Redesigning a nanobody against a RimI-like acetylase

The binder covers a surface of helices, strands and loops, where charged side chains lie among hydrophobic patches and exposed backbone. This surface belongs to the target, a ribosomal protein S18 acetylase RimI-like enzyme from Georgenia. All structures and outcomes here are computed predictions, not laboratory measurements.

Target sequence: MVVAATEADWQEYRDVRLRALAESPAAFGSTLQRERAFDDAVWRERAGSGRTLLARLRGAPVGLVTTIEEEGRPDERQIVSMWVDPAVRRSGVGRALVLAALRAVRAQGVRRATLFVADGNEAAARFYERLGFTSTGERQPLPSDPGRGEERYAIDV

Starting nanobody: QVQLQESGGGLVQPGGSLRLSCAASGFAFYDYNMGWFRQAPGKEREFVAASIWSADSANYADSVKGRFTISTDNAKNTVYLQMNSLNSGDTAVYYCAALSIHKRNYYSESSYRYWGQGTQVTVSS

Predicted starting complex, target first:
Amino acid sequence: MVVAATEADWQEYRDVRLRALAESPAAFGSTLQRERAFDDAVWRERAGSGRTLLARLRGAPVGLVTTIEEEGRPDERQIVSMWVDPAVRRSGVGRALVLAALRAVRAQGVRRATLFVADGNEAAARFYERLGFTSTGERQPLPSDPGRGEERYAIDV
Amino acid sequence: QVQLQESGGGLVQPGGSLRLSCAASGFAFYDYNMGWFRQAPGKEREFVAASIWSADSANYADSVKGRFTISTDNAKNTVYLQMNSLNSGDTAVYYCAALSIHKRNYYSESSYRYWGQGTQVTVSS
Repeated sequence: MVVAATEADWQEYRDVRLRALAESPAAFGSTLQRERAFDDAVWRERAGSGRTLLARLRGAPVGLVTTIEEEGRPDERQIVSMWVDPAVRRSGVGRALVLAALRAVRAQGVRRATLFVADGNEAAARFYERLGFTSTGERQPLPSDPGRGEERYAIDV
Repeated sequence: QVQLQESGGGLVQPGGSLRLSCAASGFAFYDYNMGWFRQAPGKEREFVAASIWSADSANYADSVKGRFTISTDNAKNTVYLQMNSLNSGDTAVYYCAALSIHKRNYYSESSYRYWGQGTQVTVSS
């Protein structure tokens, strides 16, 4: 079950977000140490922003994804902060999160969703391609390793 | 409603120091990493520094490493750039900018959502 987070979901959102930061620190622009220090008001505001979807499996929170607007790209949304608990990665949760994100993007009146896949991450590329994303050829350097890149993938919604 | 306001620029002699400040308002400061860029006359705007929780050498342009230090005061929603050992190559307009914590590409200006108006730094004897 994938739902849009609300302010009422803030503790569940915090739990999943902190687990994601602990498990995949290189995948985020923030850290567990920094965000663990945020008080409840910050988490309530984030959960209530309307930009994050939560995945539950058997009532337990197991994943999240966020959509954001990019500067200069009002007709697109970027999918970021995609994470699924390792224990359930082969259960279809990731697919459910992405499909729900695409529905949310369409509900905003936006016709295109994008994301970046790091060079060499063939598993992620195949995963998104099976969902209908295609490579755009647009590239940017990875922040952690400027000699490597990442590529924008896109889908019409 | 979003404002990034730089201050602390001015005229300084070579070898001197300046501290720039950037006060942020109108957005959730804790959801952004902050950065500094600069633009010399007739040149492209270039990355200078970014304040990310893991502050390491990857957070500074090579041309300023060891001379510039970025820091934040979260209670005041303010980011600073301490600039030491200034030389004529540092003459530029300095801009602060805000990067969503959901973005990782801190040295690319296209990743930043909000920008200040800039403050002039001039290094002249």

Residues are numbered sequentially along each chain, not by an antibody scheme. Each trial makes substitutions in the baseline, the best binder so far.

1. D31W and Y32W in CDR1 accompany Y107I in CDR3. Binder D31 forms a salt bridge with target R46, Y32 grazes target R34, and Y107 lies on target P141 and P143, hydrogen-bonding to that loop's backbone. The resulting complex is likely far looser than the baseline's. No reliable pose emerges, so the lost contacts are only a plausible cause.

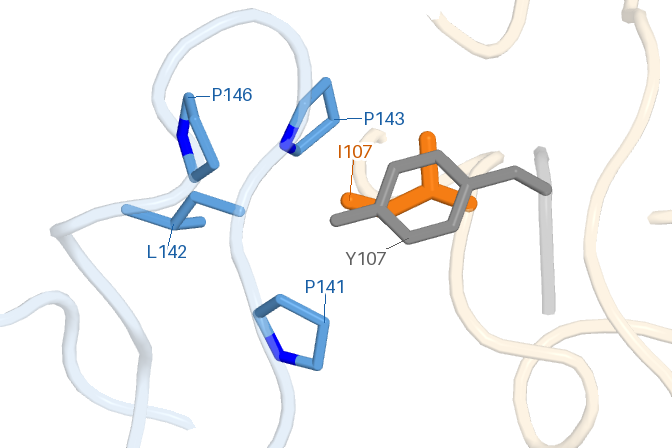
Y107I beside target P141, L142, P143 and P146, with the old side chain gray, the new one orange and target residues blue. Throughout, dashed lines are the polar contacts of just the one model drawn; a bond that most other predictions lack is treated as absent in the text.

2. F29L, W53Y and I101L alter CDR1, CDR2 and CDR3 respectively. Binder F29 brushes target R34, W53 rests on target T31 and R34, and I101 touches target S30 and pairs backbones with target G29. The computed verdict is a large loss. The variant cannot be placed with confidence, and why these conservative substitutions cost so much is unclear.

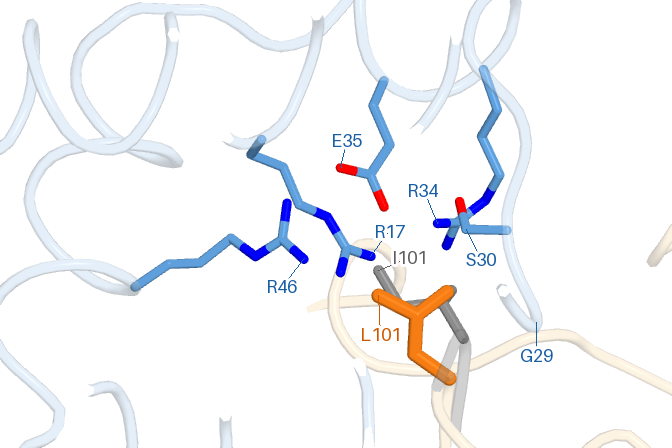
I101L with target G29, S30 and R34.

3. A28I, D31G, Y32R and Y112G come together. Binder D31 pairs with target R46, while A28, Y32 and Y112 skim target E45, R34 and E71 respectively. The variant is predicted to bind much less strongly than the baseline. Its position is uncertain, but removing an acid and adding an arginine near target arginines may be unfavorable.

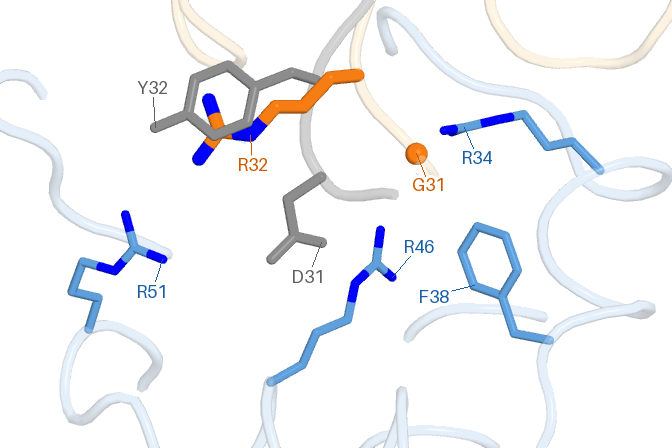
D31G and Y32R, overlaid on the baseline pose, with target R34, F38, R46 and R51.

4. F29D, Y30W, D31W and W53D are combined. Binder Y30 lies against target F38, V42 and E45, hydrogen-bonding to E45 and, through backbone, R34. Binder F29 and W53 also meet target R34, and D31 pairs with target R46. Swapping these in is expected to leave a far weaker binder. No dependable pose is found; two bulky tryptophans may crowd the target's helical patch.

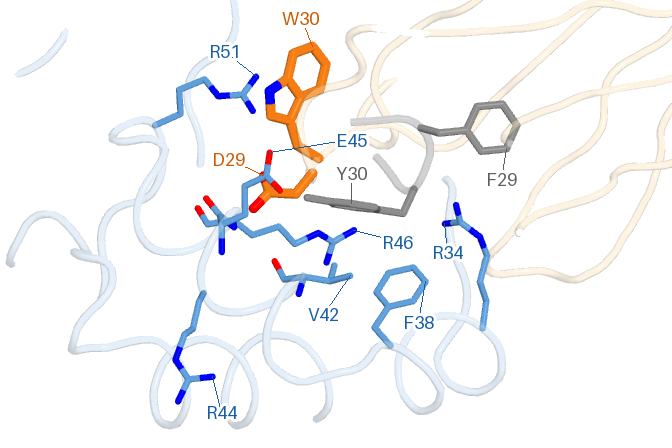
Y30W and F29D, overlaid on the baseline pose, with target R34, F38, V42, E45 and R46.

5. F29D and D31A join N105E in CDR3. Binder F29 lightly contacts target R34, D31 bridges to target R46, and N105 skirts target Q140, P141 and P143. With these substitutions, the binder is modelled as holding the target far more loosely. Its placement is unresolved. Losing D31 is a recurring suspect, though it has not changed alone.

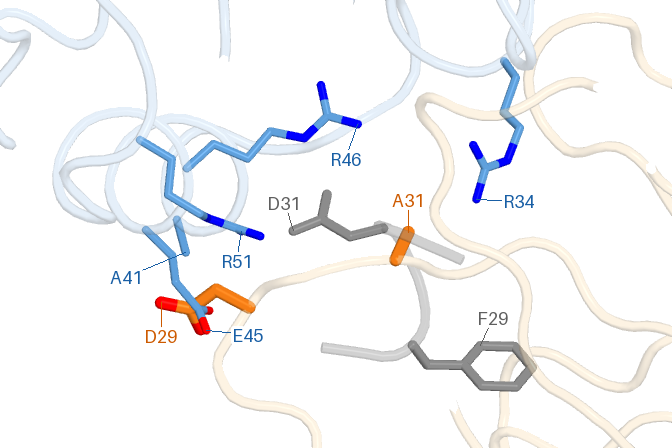
F29D and D31A, overlaid on the baseline pose, with target R34, E45, R46 and R51.

6. Y30V, D31Q, N33L and K103N all replace contacting residues. Binder Y30 and D31 engage the helical patch, N33 hydrogen-bonds to the backbone of target G29, and K103 touches target I68 and pairs with target E70. Predicted binding moves sharply downward. No trustworthy pose remains, perhaps because charge pairs and aromatic packing disappear together.

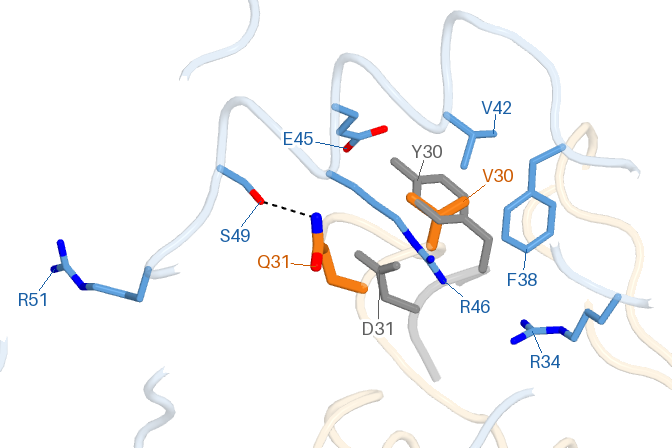
Y30V and D31Q with target R34, F38, V42, E45 and R46.

7. R104Y changes CDR3 alone. Binder R104 forms a salt bridge with target E150, hydrogen-bonds to the backbone of target A26, and contacts target A27, F28 and P143. The modelled complex is likely tighter, and this variant becomes the baseline. The pose shifts, setting Y104 against target P141, P143 and P146 and binder S54 against target P143 and S144. Aromatic rings stack well on prolines, which probably helps outweigh the lost salt bridge and the hydrogen bonds lost at target G29 and E45.

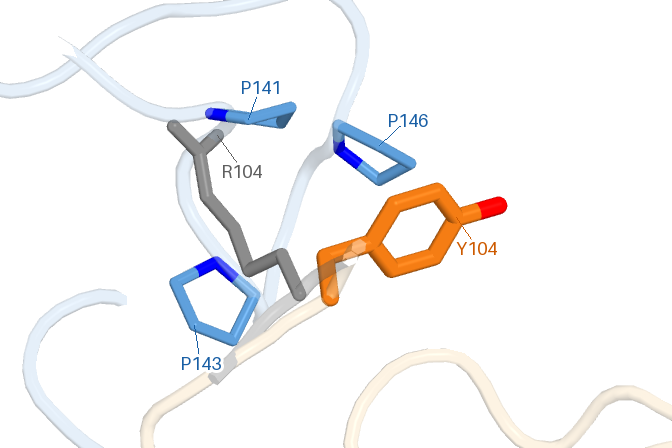
R104Y with target P141, P143 and P146, the old binder overlaid on the new pose.

8. W53D, S54D and A55V rewrite part of CDR2. Binder W53 leans on target R34, S54 contacts target G29 and S144 and hydrogen-bonds to the backbone of target P143, and A55 just reaches that proline. The predicted verdict is a heavy loss. The pose is indeterminate, but aspartate at 54 may suit these backbone surroundings poorly, since carbonyl oxygens cannot offset its charge.

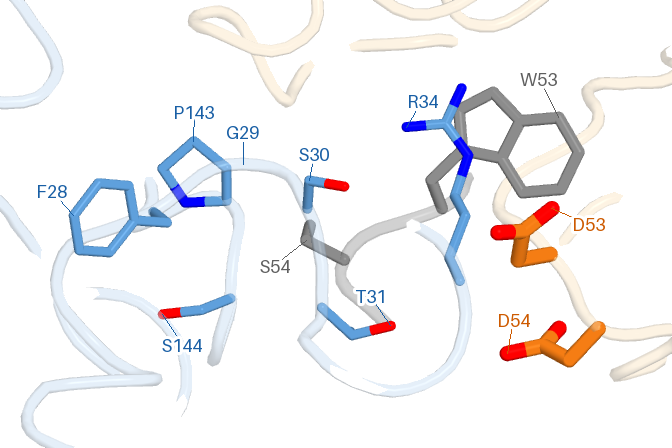
S54D and W53D, overlaid on the baseline pose, with target G29, R34, P143 and S144.

9. W53E and S54A accompany K103R and S108D. Binder W53 rests on target R34, and S54 sits between target G29 and S144. Binder K103 pairs with target E70 near target R152, while S108 has no lasting contact. The variant is predicted to bind more strongly, and all four substitutions enter the baseline. E53 forms a salt bridge with target R34, and A54 makes a backbone hydrogen bond with target G29. R103 keeps target E70 and adds target F116 and Q140, despite the like charges of target R73 and R152 nearby. Charge pairing and arginine's reach plausibly help, although no substitution is isolated.

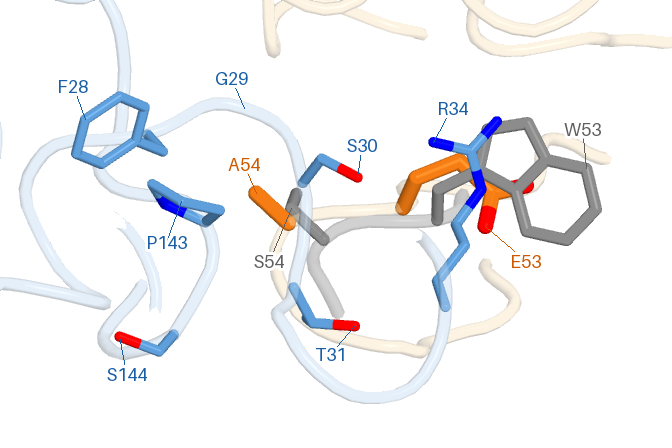
S54A and W53E with target G29, R34, P143 and S144.

10. I101D replaces a CDR3 isoleucine that lies against target G29. Swapping it in is expected to leave a much weaker binder. D101 leaves that glycine and only grazes target R51 and I68, while binder A54 loses its backbone bond to target G29. A short, charged side chain probably resists shedding its water against this loop, disturbing CDR2 as well.

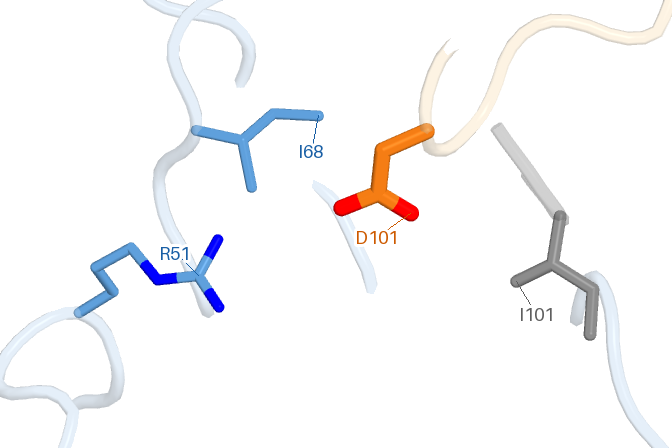
I101D with target R51 and I68, the old binder overlaid on the new pose.

11. I101E comes with the reversions R103K and Y104R. Binder I101 touches target G29, R103 engages target E70, F116 and Q140, and Y104 now meets target G29, Q140 and P143. So altered, the binder is predicted to hold the target more loosely. E101 gains salt bridges to target R17 and R46, though close to target E35, and R104 regains target E150. However, binder positions 53 and 103 lose their salt bridges, and A54 its backbone bond. The new charge pairs apparently do not repay these losses.

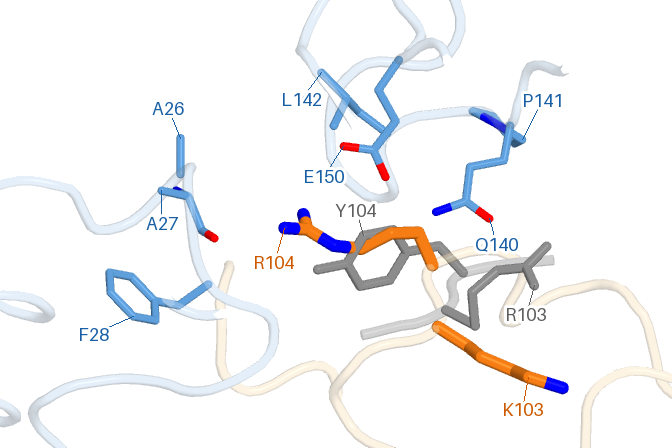
Y104R and R103K with target A27, Q140 and E150.

12. A28G in CDR1 joins L99F and I101Q in CDR3. Binder A28 and L99 have no persistent target contact, and I101 rests on target G29. Computed binding moves upward, and all three substitutions carry forward. Q101 stays on target G29, while binder G28 and F99 still lack steady contacts. Elsewhere, binder A54 gains target S144, and Y104 regains target P141. Neutral glutamine evidently fits, but the contacts do not reveal which substitution helps.

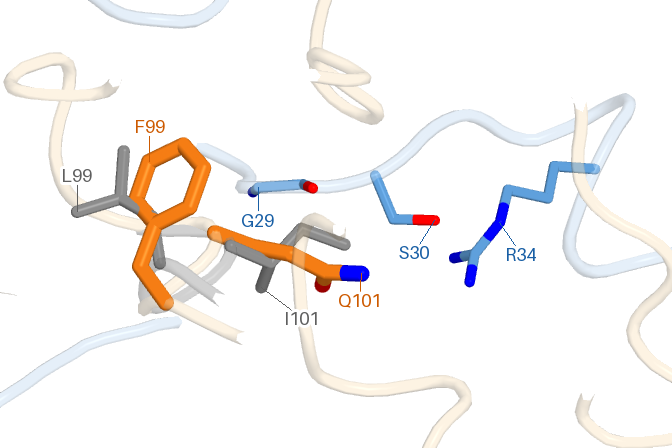
I101Q and L99F with target G29, S30 and R34.

13. Y30R, A54Q, A55P and R113P span all three CDRs. Binder Y30 covers the helical patch, A54 nestles among target G29, P143 and S144, A55 touches target S144, and R113 pairs with target E69. The complex is likely far looser than the baseline's. No clear pose is predicted. Arginine at 30 may repel target R34 and R46, and the prolines may distort their loops.

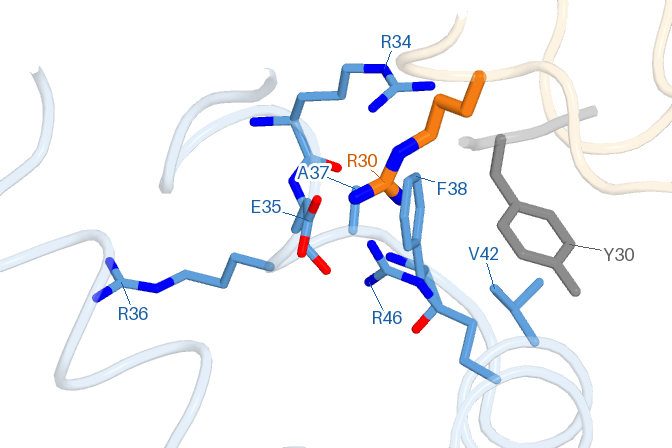
Y30R, overlaid on the baseline pose, with target R34, F38, V42 and R46.

14. Y112E replaces a CDR3 tyrosine in glancing contact with target E71. The modelled verdict is a large loss. The variant has no settled pose, and so slight a contact cannot explain the result. Glutamate may be repelled by target E69, E70 and E71, or the tyrosine may support the shape of CDR3.

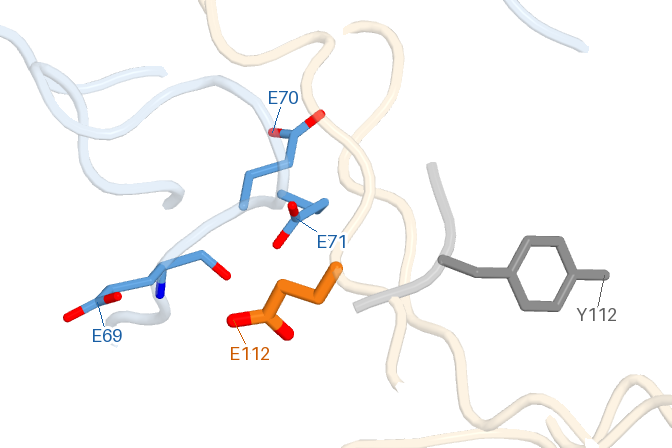
Y112E, overlaid on the baseline pose, with target E69, E70 and E71.

15. Y30W accompanies S100D and S110G. Binder Y30 lies on the helical patch and hydrogen-bonds to target E45, while S100 and S110 brush target I68 and E71 respectively. The variant is predicted to bind less strongly than the baseline. W30 retains target R34, F38, V42 and R46 but loses E45, and D100 presses against hydrophobic target I68. Either the missing hydroxyl or the poorly matched charge could be responsible.

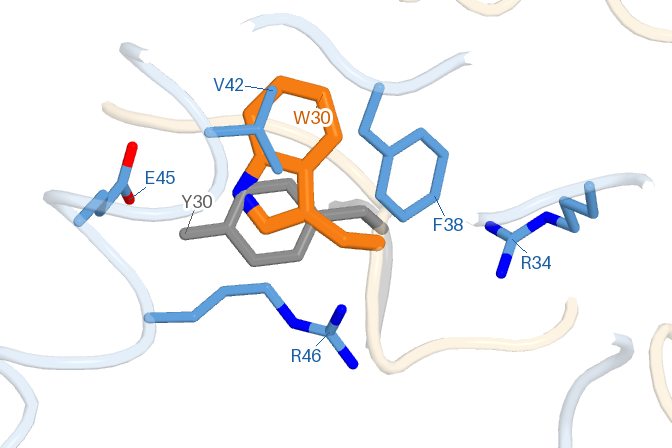
Y30W with target R34, F38, V42, E45 and R46.

16. Y30I, Y32A, E53N and A54L alter CDR1 and CDR2. Binder Y30 occupies the helical patch, Y32 grazes target R34, E53 pairs with that arginine, and A54 fits against target G29, P143 and S144. Swapping these in is expected to leave a far weaker binder. No convincing pose results; lost aromatic packing, a missing salt bridge and crowding at 54 are all possible causes.

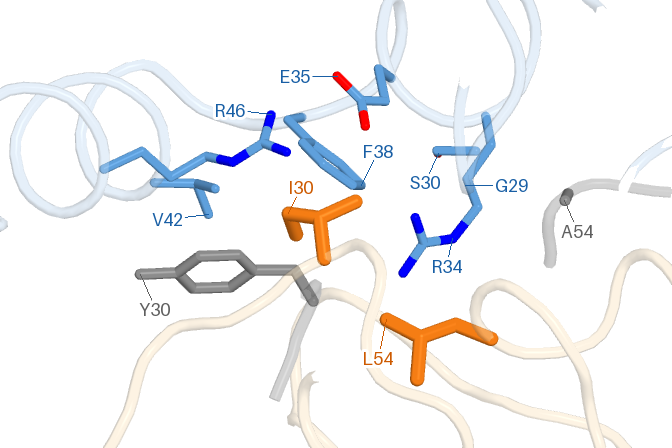
A54L and Y30I, overlaid on the baseline pose, with target G29, R34, F38 and V42.

The best design is that of trial 12, which carries A28G, W53E, S54A, L99F, I101Q, K103R, R104Y and S108D. It is predicted to bind far better than the starting nanobody, with a confidently modelled interface.

Final sequence: QVQLQESGGGLVQPGGSLRLSCAASGFGFYDYNMGWFRQAPGKEREFVAASIEAADSANYADSVKGRFTISTDNAKNTVYLQMNSLNSGDTAVYYCAAFSQHRYNYYDESSYRYWGQGTQVTVSS

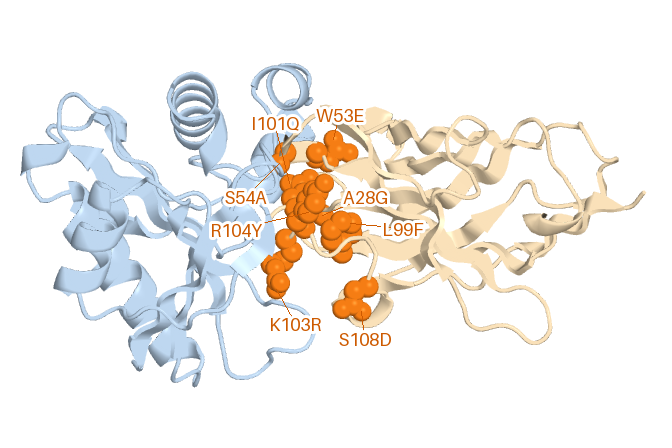
The final complex, with the target pale blue, the binder pale orange and side chains that differ from the start as orange spheres.

The predictions favor a binder that matches each patch in kind. In CDR1, they favor tyrosine at 30, covering target F38 and V42 and hydrogen-bonding to target E45, and aspartate at 31 for target R46 and R51. In CDR2, they favor glutamate at 53 for target R34 and a small, neutral residue at 54 between target G29 and P143. These preferences are inferred from combined substitutions.

In CDR3, the clearest evidence supports tyrosine at 104 against the target's proline-rich loop, and an uncharged residue at 101, such as glutamine or isoleucine, beside target G29. Binder H102 covers target I68 and V80, arginine at 103 pairs with target E70 and E138, and arginine at 113 with target E69. The predictions discourage acids at binder positions 101 and 112 and, less certainly, bulk at 54 or replacement of Y30 and D31.